The target is the putative pterin-4-alpha-carbinolamine dehydratase of Ephemeroptericola cinctiostellae.

Target sequence: MVDVSDELKNSVECLSGWDHDVLFSMIHKTFVFKNFNQAFGFMTRVALYAEQVNHHPDWRNAWNTVHVILTTVDVGGLTIKDVAMAEFMDGVHSQIQAF

Starting nanobody, numbered sequentially rather than by an antibody scheme: DVQLQASGGGSVQAGGSLRLSCVASQNIFDFLVMGWYRQVPGSQRERVALIMLQGTWYAGSVEGRFTISRDNAKNSIYLQMNNLKPEDSAVYYCRALKGKGYWGQGTQVTVSS

Predicted complex (target, then binder):
């Protein structure tokens, strides 16, 4: 049986552009868009996913910028849900920037 | 460079209350996370409470008794500690995340039975 903690550590380290604060047990990233329309569209698409998987980011939007913190509060740290959310956000961001 | 100044510690009897403050040298609206840790001699620092962009987190041992809050106008966070127990005795430190992590100086909390 593979150690779940080791798999989680590898998954977090494979994330591009996410910063991992070990002491706070969270990952975070700032997304910058061309305008508010793109930033809001990003958040809307992520929000639909968040409701589907029952896992929600701690985040803030100001104009074209979205600041994101991911952690699993009831665990007090990171879980695979945080990694999956980070990957989903990166995918949405990439799709928006391609246009 | 960010400087954090923690204060508000002291001695109190069990069941009492204290309020800790942590004042930052910069606008805390720009920080992603701030929080409180505590340490008894010979142990590692224990994470007590966090305040994030929208949410909070509490260690199980303090949930329901401690409340973290933020006042951006005063560049401060607070830890309201109610129904204090002897096991809450420790040096309390604040920590903030802005690019990297920054620590404040400790403030001693002593709870007598």
């Amino acid at each position: 049986m593979v150690d779940v903690s080791d798999e989680l550590k590898n998954s977090v380290e494979c994330l591009s552009g996410w910063d991992h604060d070990v002491l706070f047990s969270m990952i975070h990233k700032t997304f910058v868009f061309k305008n508010f329309n793109q930033a809001f569209g990003f958040m809307t698409r992520v929000a639909l996913y968040a409701e589907q998987v029952n896992h929600h980011p701690d985040w803030r939007n100001a104009w074209n910028t979205v600041h994101v913190i991911l952690t699993t509060v009831d665990v007090g740290g990171l879980t695979i849900k945080d990694v999956a959310m980070a990957e989903f956000m990166d995918g949405v961001h990439s799709q928006i920037q391609a246009f | 460079d960010v400087q954090l100044q923690a204060s508000g510690g002291g001695s109190v009897q069990a069941g009492g209350s204290l309020r800790l403050s942590c004042v930052a040298s910069q606008n805390i609206f720009d920080f992603l996370v701030m929080g409180w840790y505590r340490q008894v001699p010979g142990s590692q620092r224990e994470r007590v409470a966090l305040i994030m962009l929208q949410g909070t987190w509490y260690a199980g041992s303090v949930e329901g008794r401690f409340t973290i809050s933020r006042d951006n106008a005063k560049n401060s966070i607070y830890l309201q500690m109610n129904n204090l127990k002897p096991e809450d005795s420790a040096v309390y430190y604040c920590r903030a995340l802005k690019g990297k992590g920054y620590w404040g100086q400790g403030t001693q909390v002593t709870v007598s039975s």

All structures and binding effects described here come from computation and have not been measured at the bench.

The first design carries V33D in the nanobody's CDR1 and comes out far behind the starting sequence in the prediction. V33 rests against F24 and M26 of the target, whereas with aspartate the complex cannot be placed reliably. Burying a charge against these nonpolar side chains is probably too costly. The starting sequence remains the reference.

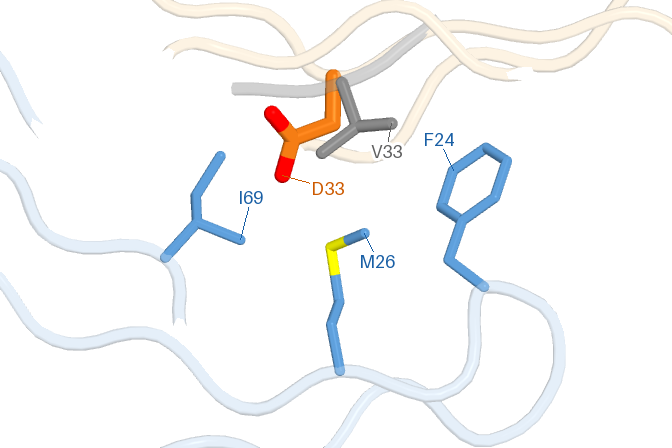
V33D overlaid on the earlier pose near target F24, M26 and I69, with the old side chain gray, the new one orange and target residues blue. These views use one predicted model apiece and draw its polar contacts as dashes; the description keeps to bonds found in a majority of the models.

F29A+W57Y, spanning CDR1 and CDR2, scores far below the reference. Position 29 keeps its backbone hydrogen bond to target R60 but loses its packing there. Y57 still touches target G76, yet lacks the tryptophan's contact with target V73 and its hydrogen bond to that residue's backbone. Binder Q54 gains a hydrogen bond to the backbone of target W59. Either lost side chain could be responsible, and both mutations are dropped.

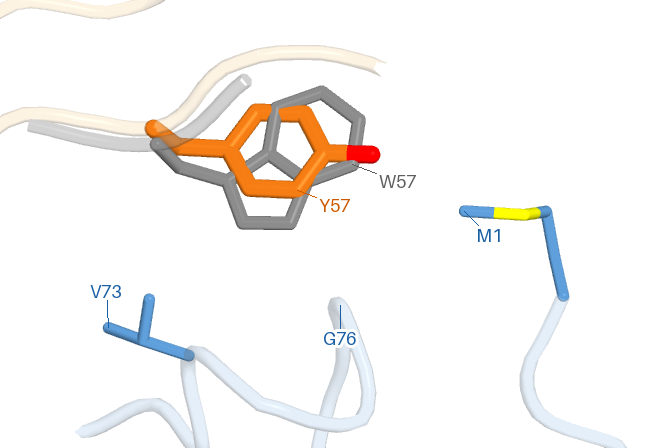
W57Y with target M1, V73 and G76.

T56V in CDR2 leaves the predicted affinity about where it was. Threonine and valine are similar in shape and both only graze target V73, so the hydroxyl appears to matter little. The reference keeps T56.

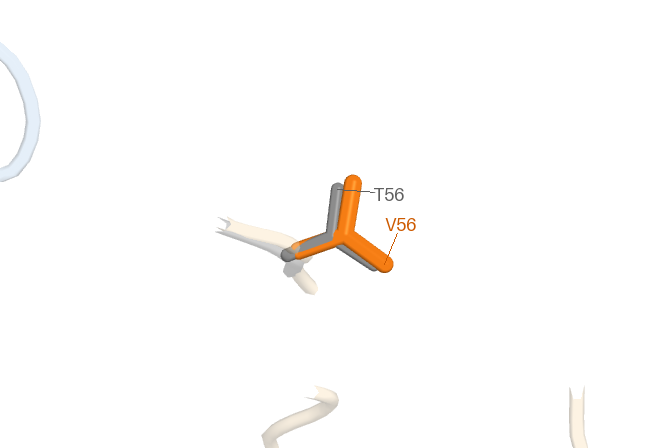
T56V, with no target residue near enough to be drawn.

G99K in CDR3 is expected to enhance affinity. The glycine has no lasting contact with the target, and the lysine only brushes target H28, while binder L32 picks up a contact with target I69. These small differences do not clearly explain the gain. This design becomes the reference.

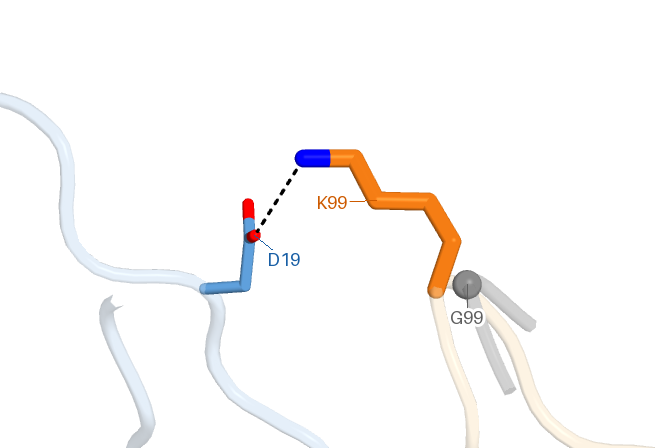
G99K with target D19.

With D30G in CDR1, the design scores level with the reference. The aspartate makes no consistent contact and the glycine merely skims target R60, which suggests that this side chain contributes little. D30 stays.

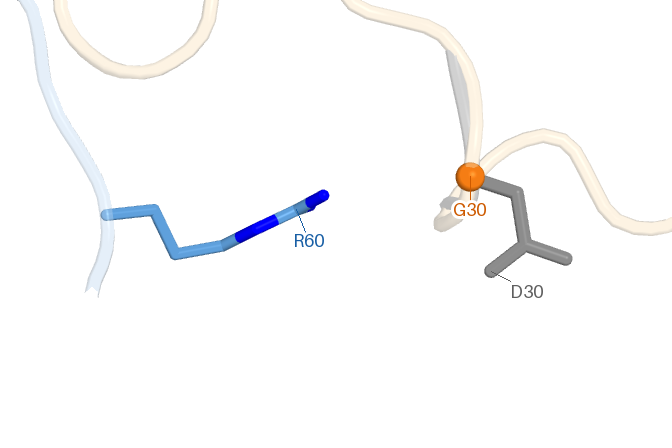
D30G with target R60.

Q54Y in CDR2 is computed to be strongly unfavorable. Q54 lies against target D58 and hydrogen bonds to it through the binder backbone, but the tyrosine design has no trustworthy binding mode. A bulky ring may be hard to fit where the loop runs so close to the target strand. The mutation is discarded.

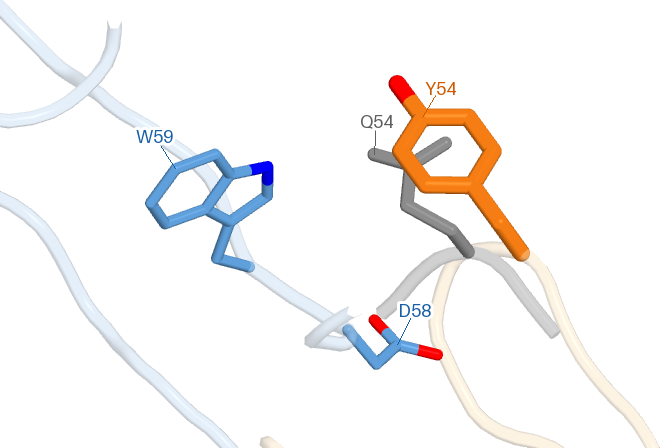
Q54Y with target D58 and W59.

The CDR2 pair L53F+Q54V comes out ahead in the prediction. F53 covers the same target residues as the leucine: D58, W59, R60, H67 and I69. V54 gives up the glutamine's packing against D58, but both positions keep their backbone hydrogen bonds to it, and binder M52 now reaches target D58 and T71. An aromatic ring may fill this broad patch better, and valine suits an extended backbone, though the two effects cannot be separated. Both mutations enter the reference.

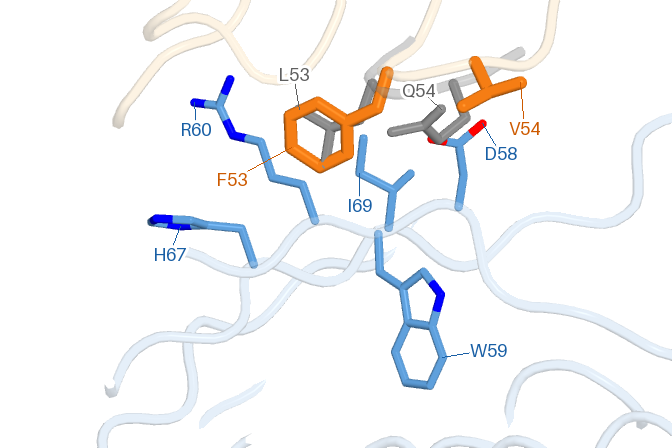
L53F+Q54V with target D58, W59, R60, H67 and I69.

F29L+R95K, in CDR1 and CDR3, is expected to hurt considerably. L29 retains the backbone hydrogen bond to target R60 without the ring's packing. K95 still lies against target L23 and F24 but does not form the arginine's salt bridge with target D21, and binder Y37 loses contact with F24. Keeping the positive charge does not preserve the bridge here, although either mutation could account for the drop. Neither is kept.

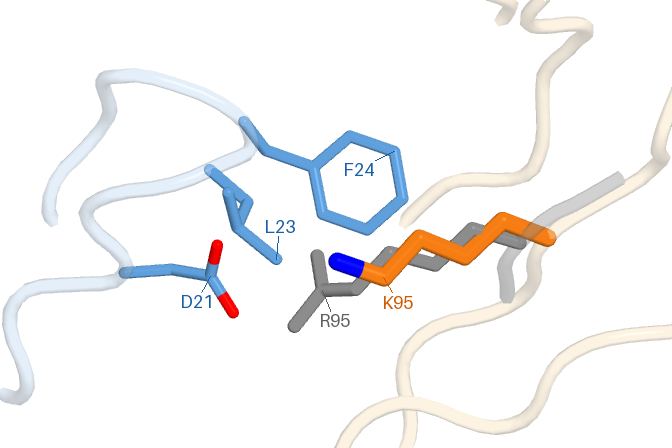
R95K with target D21, L23 and F24.

F53L+V54A scores well below the reference. The smaller CDR2 residues keep their backbone hydrogen bonds to target D58, and L53 touches the same residues as F53, but binder M52 loses target D58 and T71. This reverses the contacts gained with L53F+Q54V and hints that the larger pair seats the loop better. The reference retains F53 and V54.

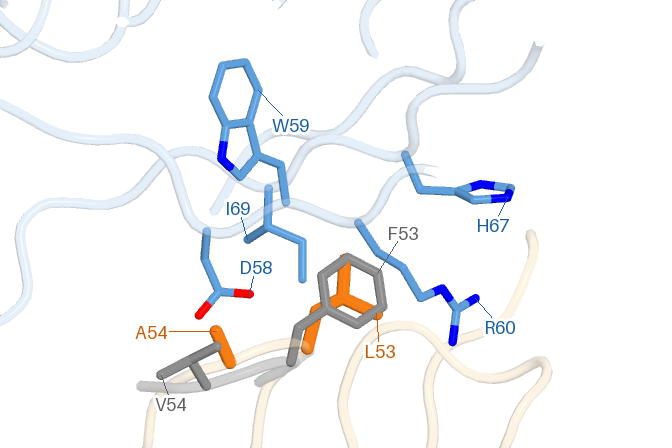
F53L+V54A with target D58, W59, R60, H67 and I69.

V33A in CDR1 is computed to be favorable. Alanine still meets target F24 and M26, and binder L50 now also reaches M26, while binder M52 loses target D58. A smaller side chain may let the surfaces settle closer together, without the charge that aspartate brought to this spot. This design is the new reference.

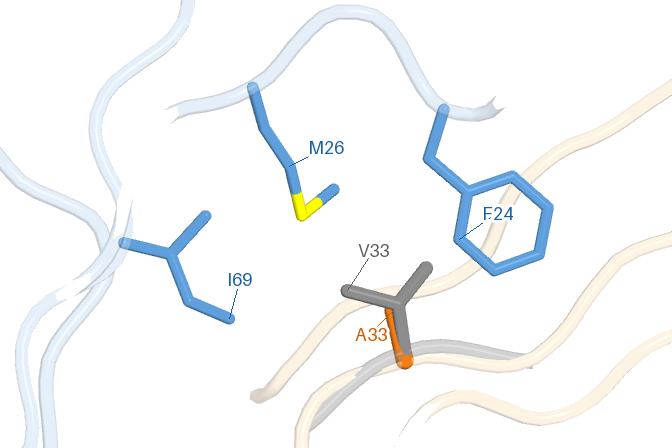
V33A with target F24, M26 and I69.

F53E in CDR2 is expected to reduce affinity sharply. The backbone hydrogen bond to target D58 survives, but all of the ring's packing disappears, and the glutamate forms no salt bridge with target R60. Binder F29 and M52 also lose their packing against target R60 and I69, respectively. New contacts elsewhere, including a backbone hydrogen bond from binder F31 to R60, do not compensate. The patch seems to need nonpolar bulk, and a negative charge beside D58 may add to the penalty. F53 stays.

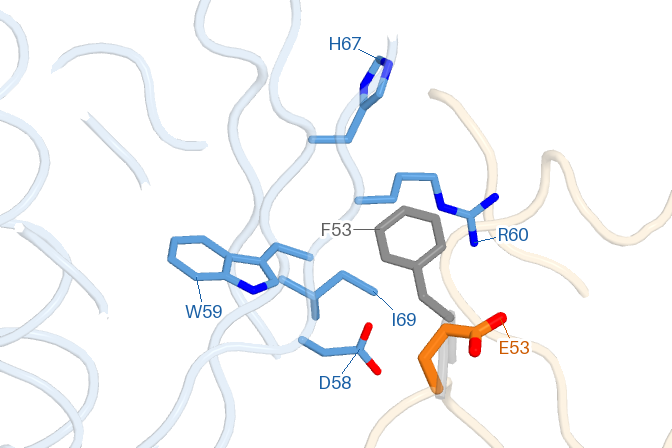
F53E with target D58, W59, R60, H67 and I69.

L32E in CDR1 is computed to be roughly neutral. The glutamate keeps the leucine's contact with target H28 and adds target I69, while binder L97 reaches target M26. Unlike position 33, this site accepts a charge, perhaps because the carboxylate can stay exposed to water. The reference is unchanged.

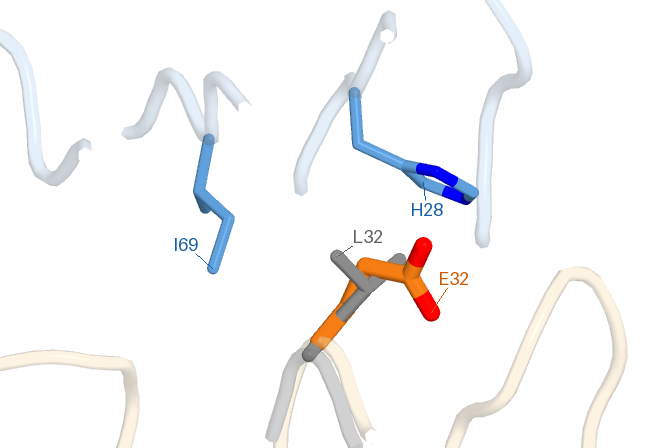
L32E with target H28 and I69.

G55N in CDR2 comes out about even in the prediction. Asparagine preserves the backbone hydrogen bond to target D58, adds one from its side chain, and touches target V73. The extra contacts bring no net gain, possibly because they only replace interactions with water. G55 is retained.

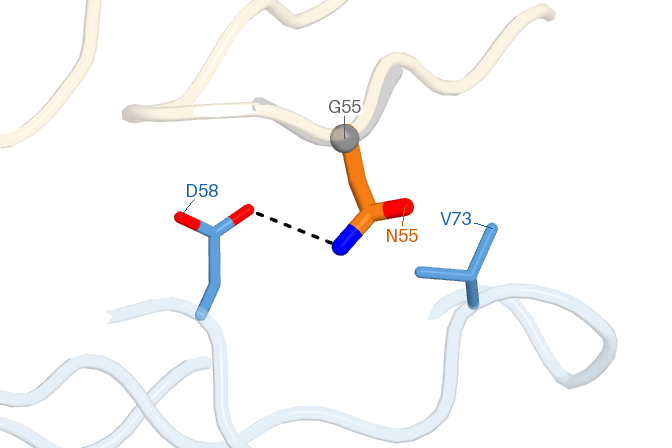
G55N with target D58 and V73.

R95S in CDR3 scores below the reference. Serine still touches target F24 but loses both the salt bridge with target D21 and the contact with target L23. Binder framework residues Y37 and R47 lose their packing against F24, and R47 loses its hydrogen bond to the L23 backbone. The arginine therefore seems to support the surrounding contacts as well as supplying a charge, and it stays.

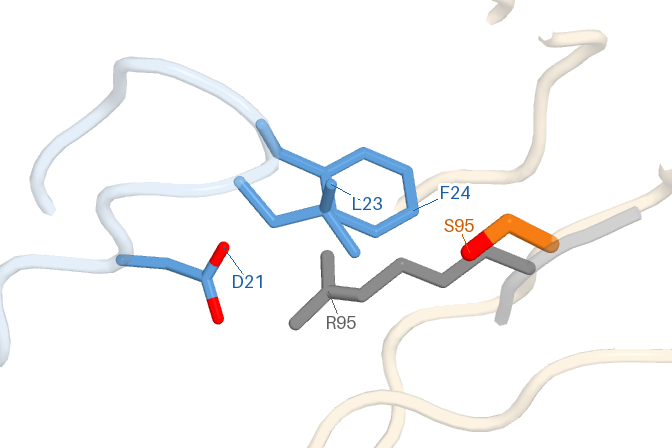
R95S with target D21, L23 and F24.

R95E comes out far behind in the prediction. Glutamate is long enough to touch target L23 and F24, but it replaces the salt bridge with a like charge near target D21. Binder Y37, L50 and W103 lose contact with target F24, M26 and L23, respectively, despite gains at binder W57 and L97. Repulsion would explain why this costs more than serine. The mutation is dropped.

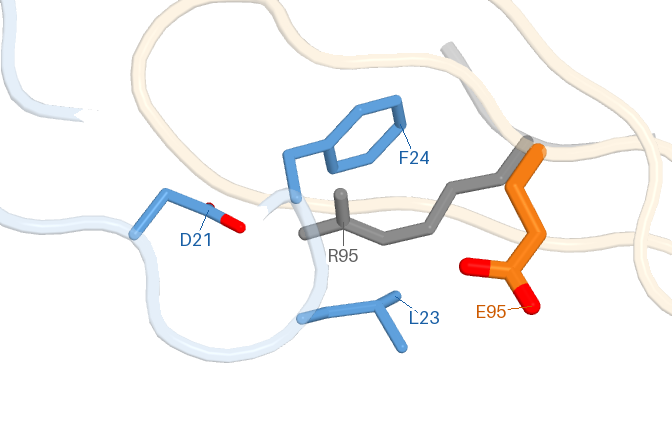
R95E with target D21, L23 and F24.

F53N+V54S in CDR2 is expected to hurt badly. N53 loses the ring's packing and the backbone hydrogen bond, keeping only a faint contact with target D58. S54 adds packing and a side-chain hydrogen bond to D58, but binder G55 loses its backbone bond there and binder F29 no longer leans on target R60. The result resembles F53E and fits a need for nonpolar bulk at position 53, though the serine may share the blame. Neither mutation is carried forward.

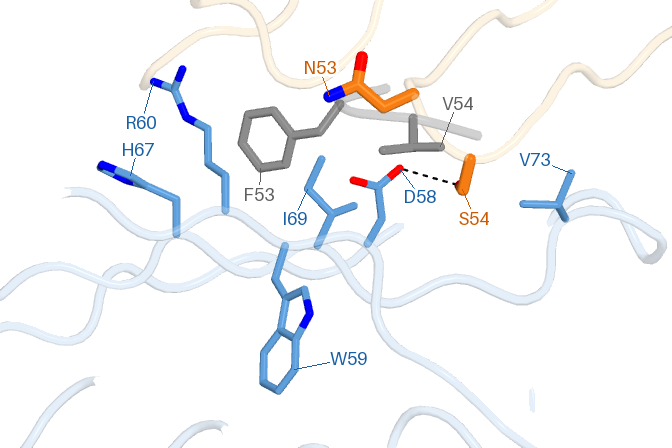
F53N+V54S with target D58, W59, R60, H67, I69 and V73.

G35P, at the end of CDR1, is computed to be highly unfavorable. Proline presses against target F24, which glycine hardly reaches, but binder Y37 loses its packing against target L23 and F24, and binder R47 loses its hydrogen bond to the L23 backbone. The rigid ring may distort the nanobody's strand or crowd F24 away from its partners. G35 stays.

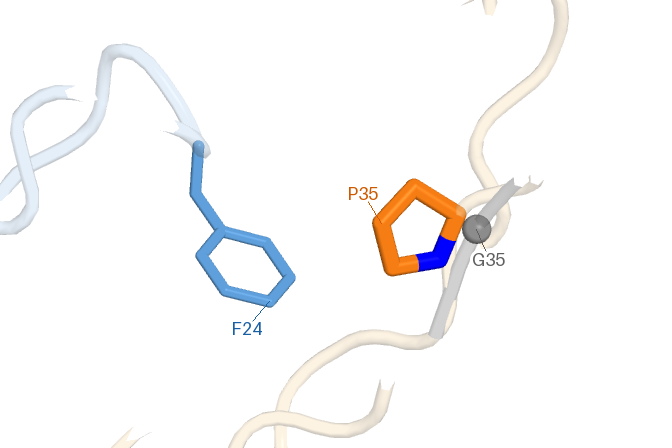
G35P with target F24.

The best design combines V33A+L53F+Q54V+G99K. It scores far above the starting nanobody, and its interface is predicted with confidence.

Final sequence: DVQLQASGGGSVQAGGSLRLSCVASQNIFDFLAMGWYRQVPGSQRERVALIMFVGTWYAGSVEGRFTISRDNAKNSIYLQMNNLKPEDSAVYYCRALKKKGYWGQGTQVTVSS

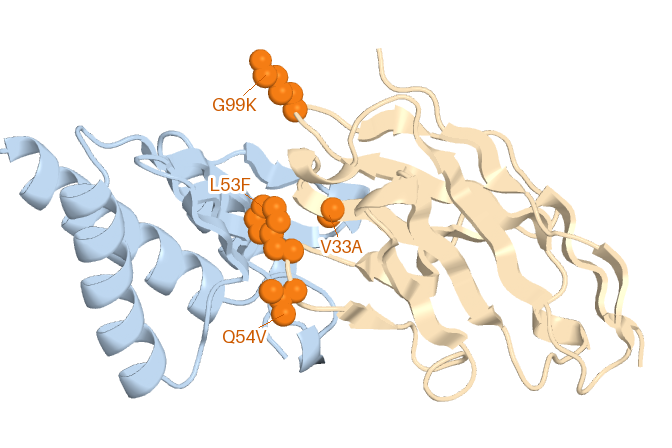
The final complex, with the target pale blue, the binder pale orange and the side chains that differ from the start as orange spheres.

The predictions favor a binder that holds two neighboring patches. The first is the nonpolar surface of target L23, F24 and M26, covered by binder A33, Y37, R47, L50, L97 and W103, with Y37 and R47 also hydrogen bonding to the target backbone. Here the preferred residues are a small nonpolar one at binder position 33, glycine rather than proline at 35, and arginine at 95 to pair with target D21. Negative charge at 33 or 95 is strongly disfavored.

The second patch comprises target D58, W59, R60, H67 and I69. Binder positions 53 to 55 hydrogen bond to D58 through their backbone, and the favored combination is an aromatic ring at 53 with a compact valine at 54. Charged or small polar residues at 53, and tyrosine at 54, are best avoided. Binder F29 and W57 flank this patch, against target R60 and V73, and look worth keeping, although each was changed only alongside another mutation.

Lysine at binder position 99 is predicted to help for reasons the contacts leave unclear, while positions 30, 32, 55 and 56 tolerate the substitutions tried. Overall, the predictions favor close nonpolar fit, intact backbone hydrogen bonds and the salt bridge to target D21 over additional polar contacts.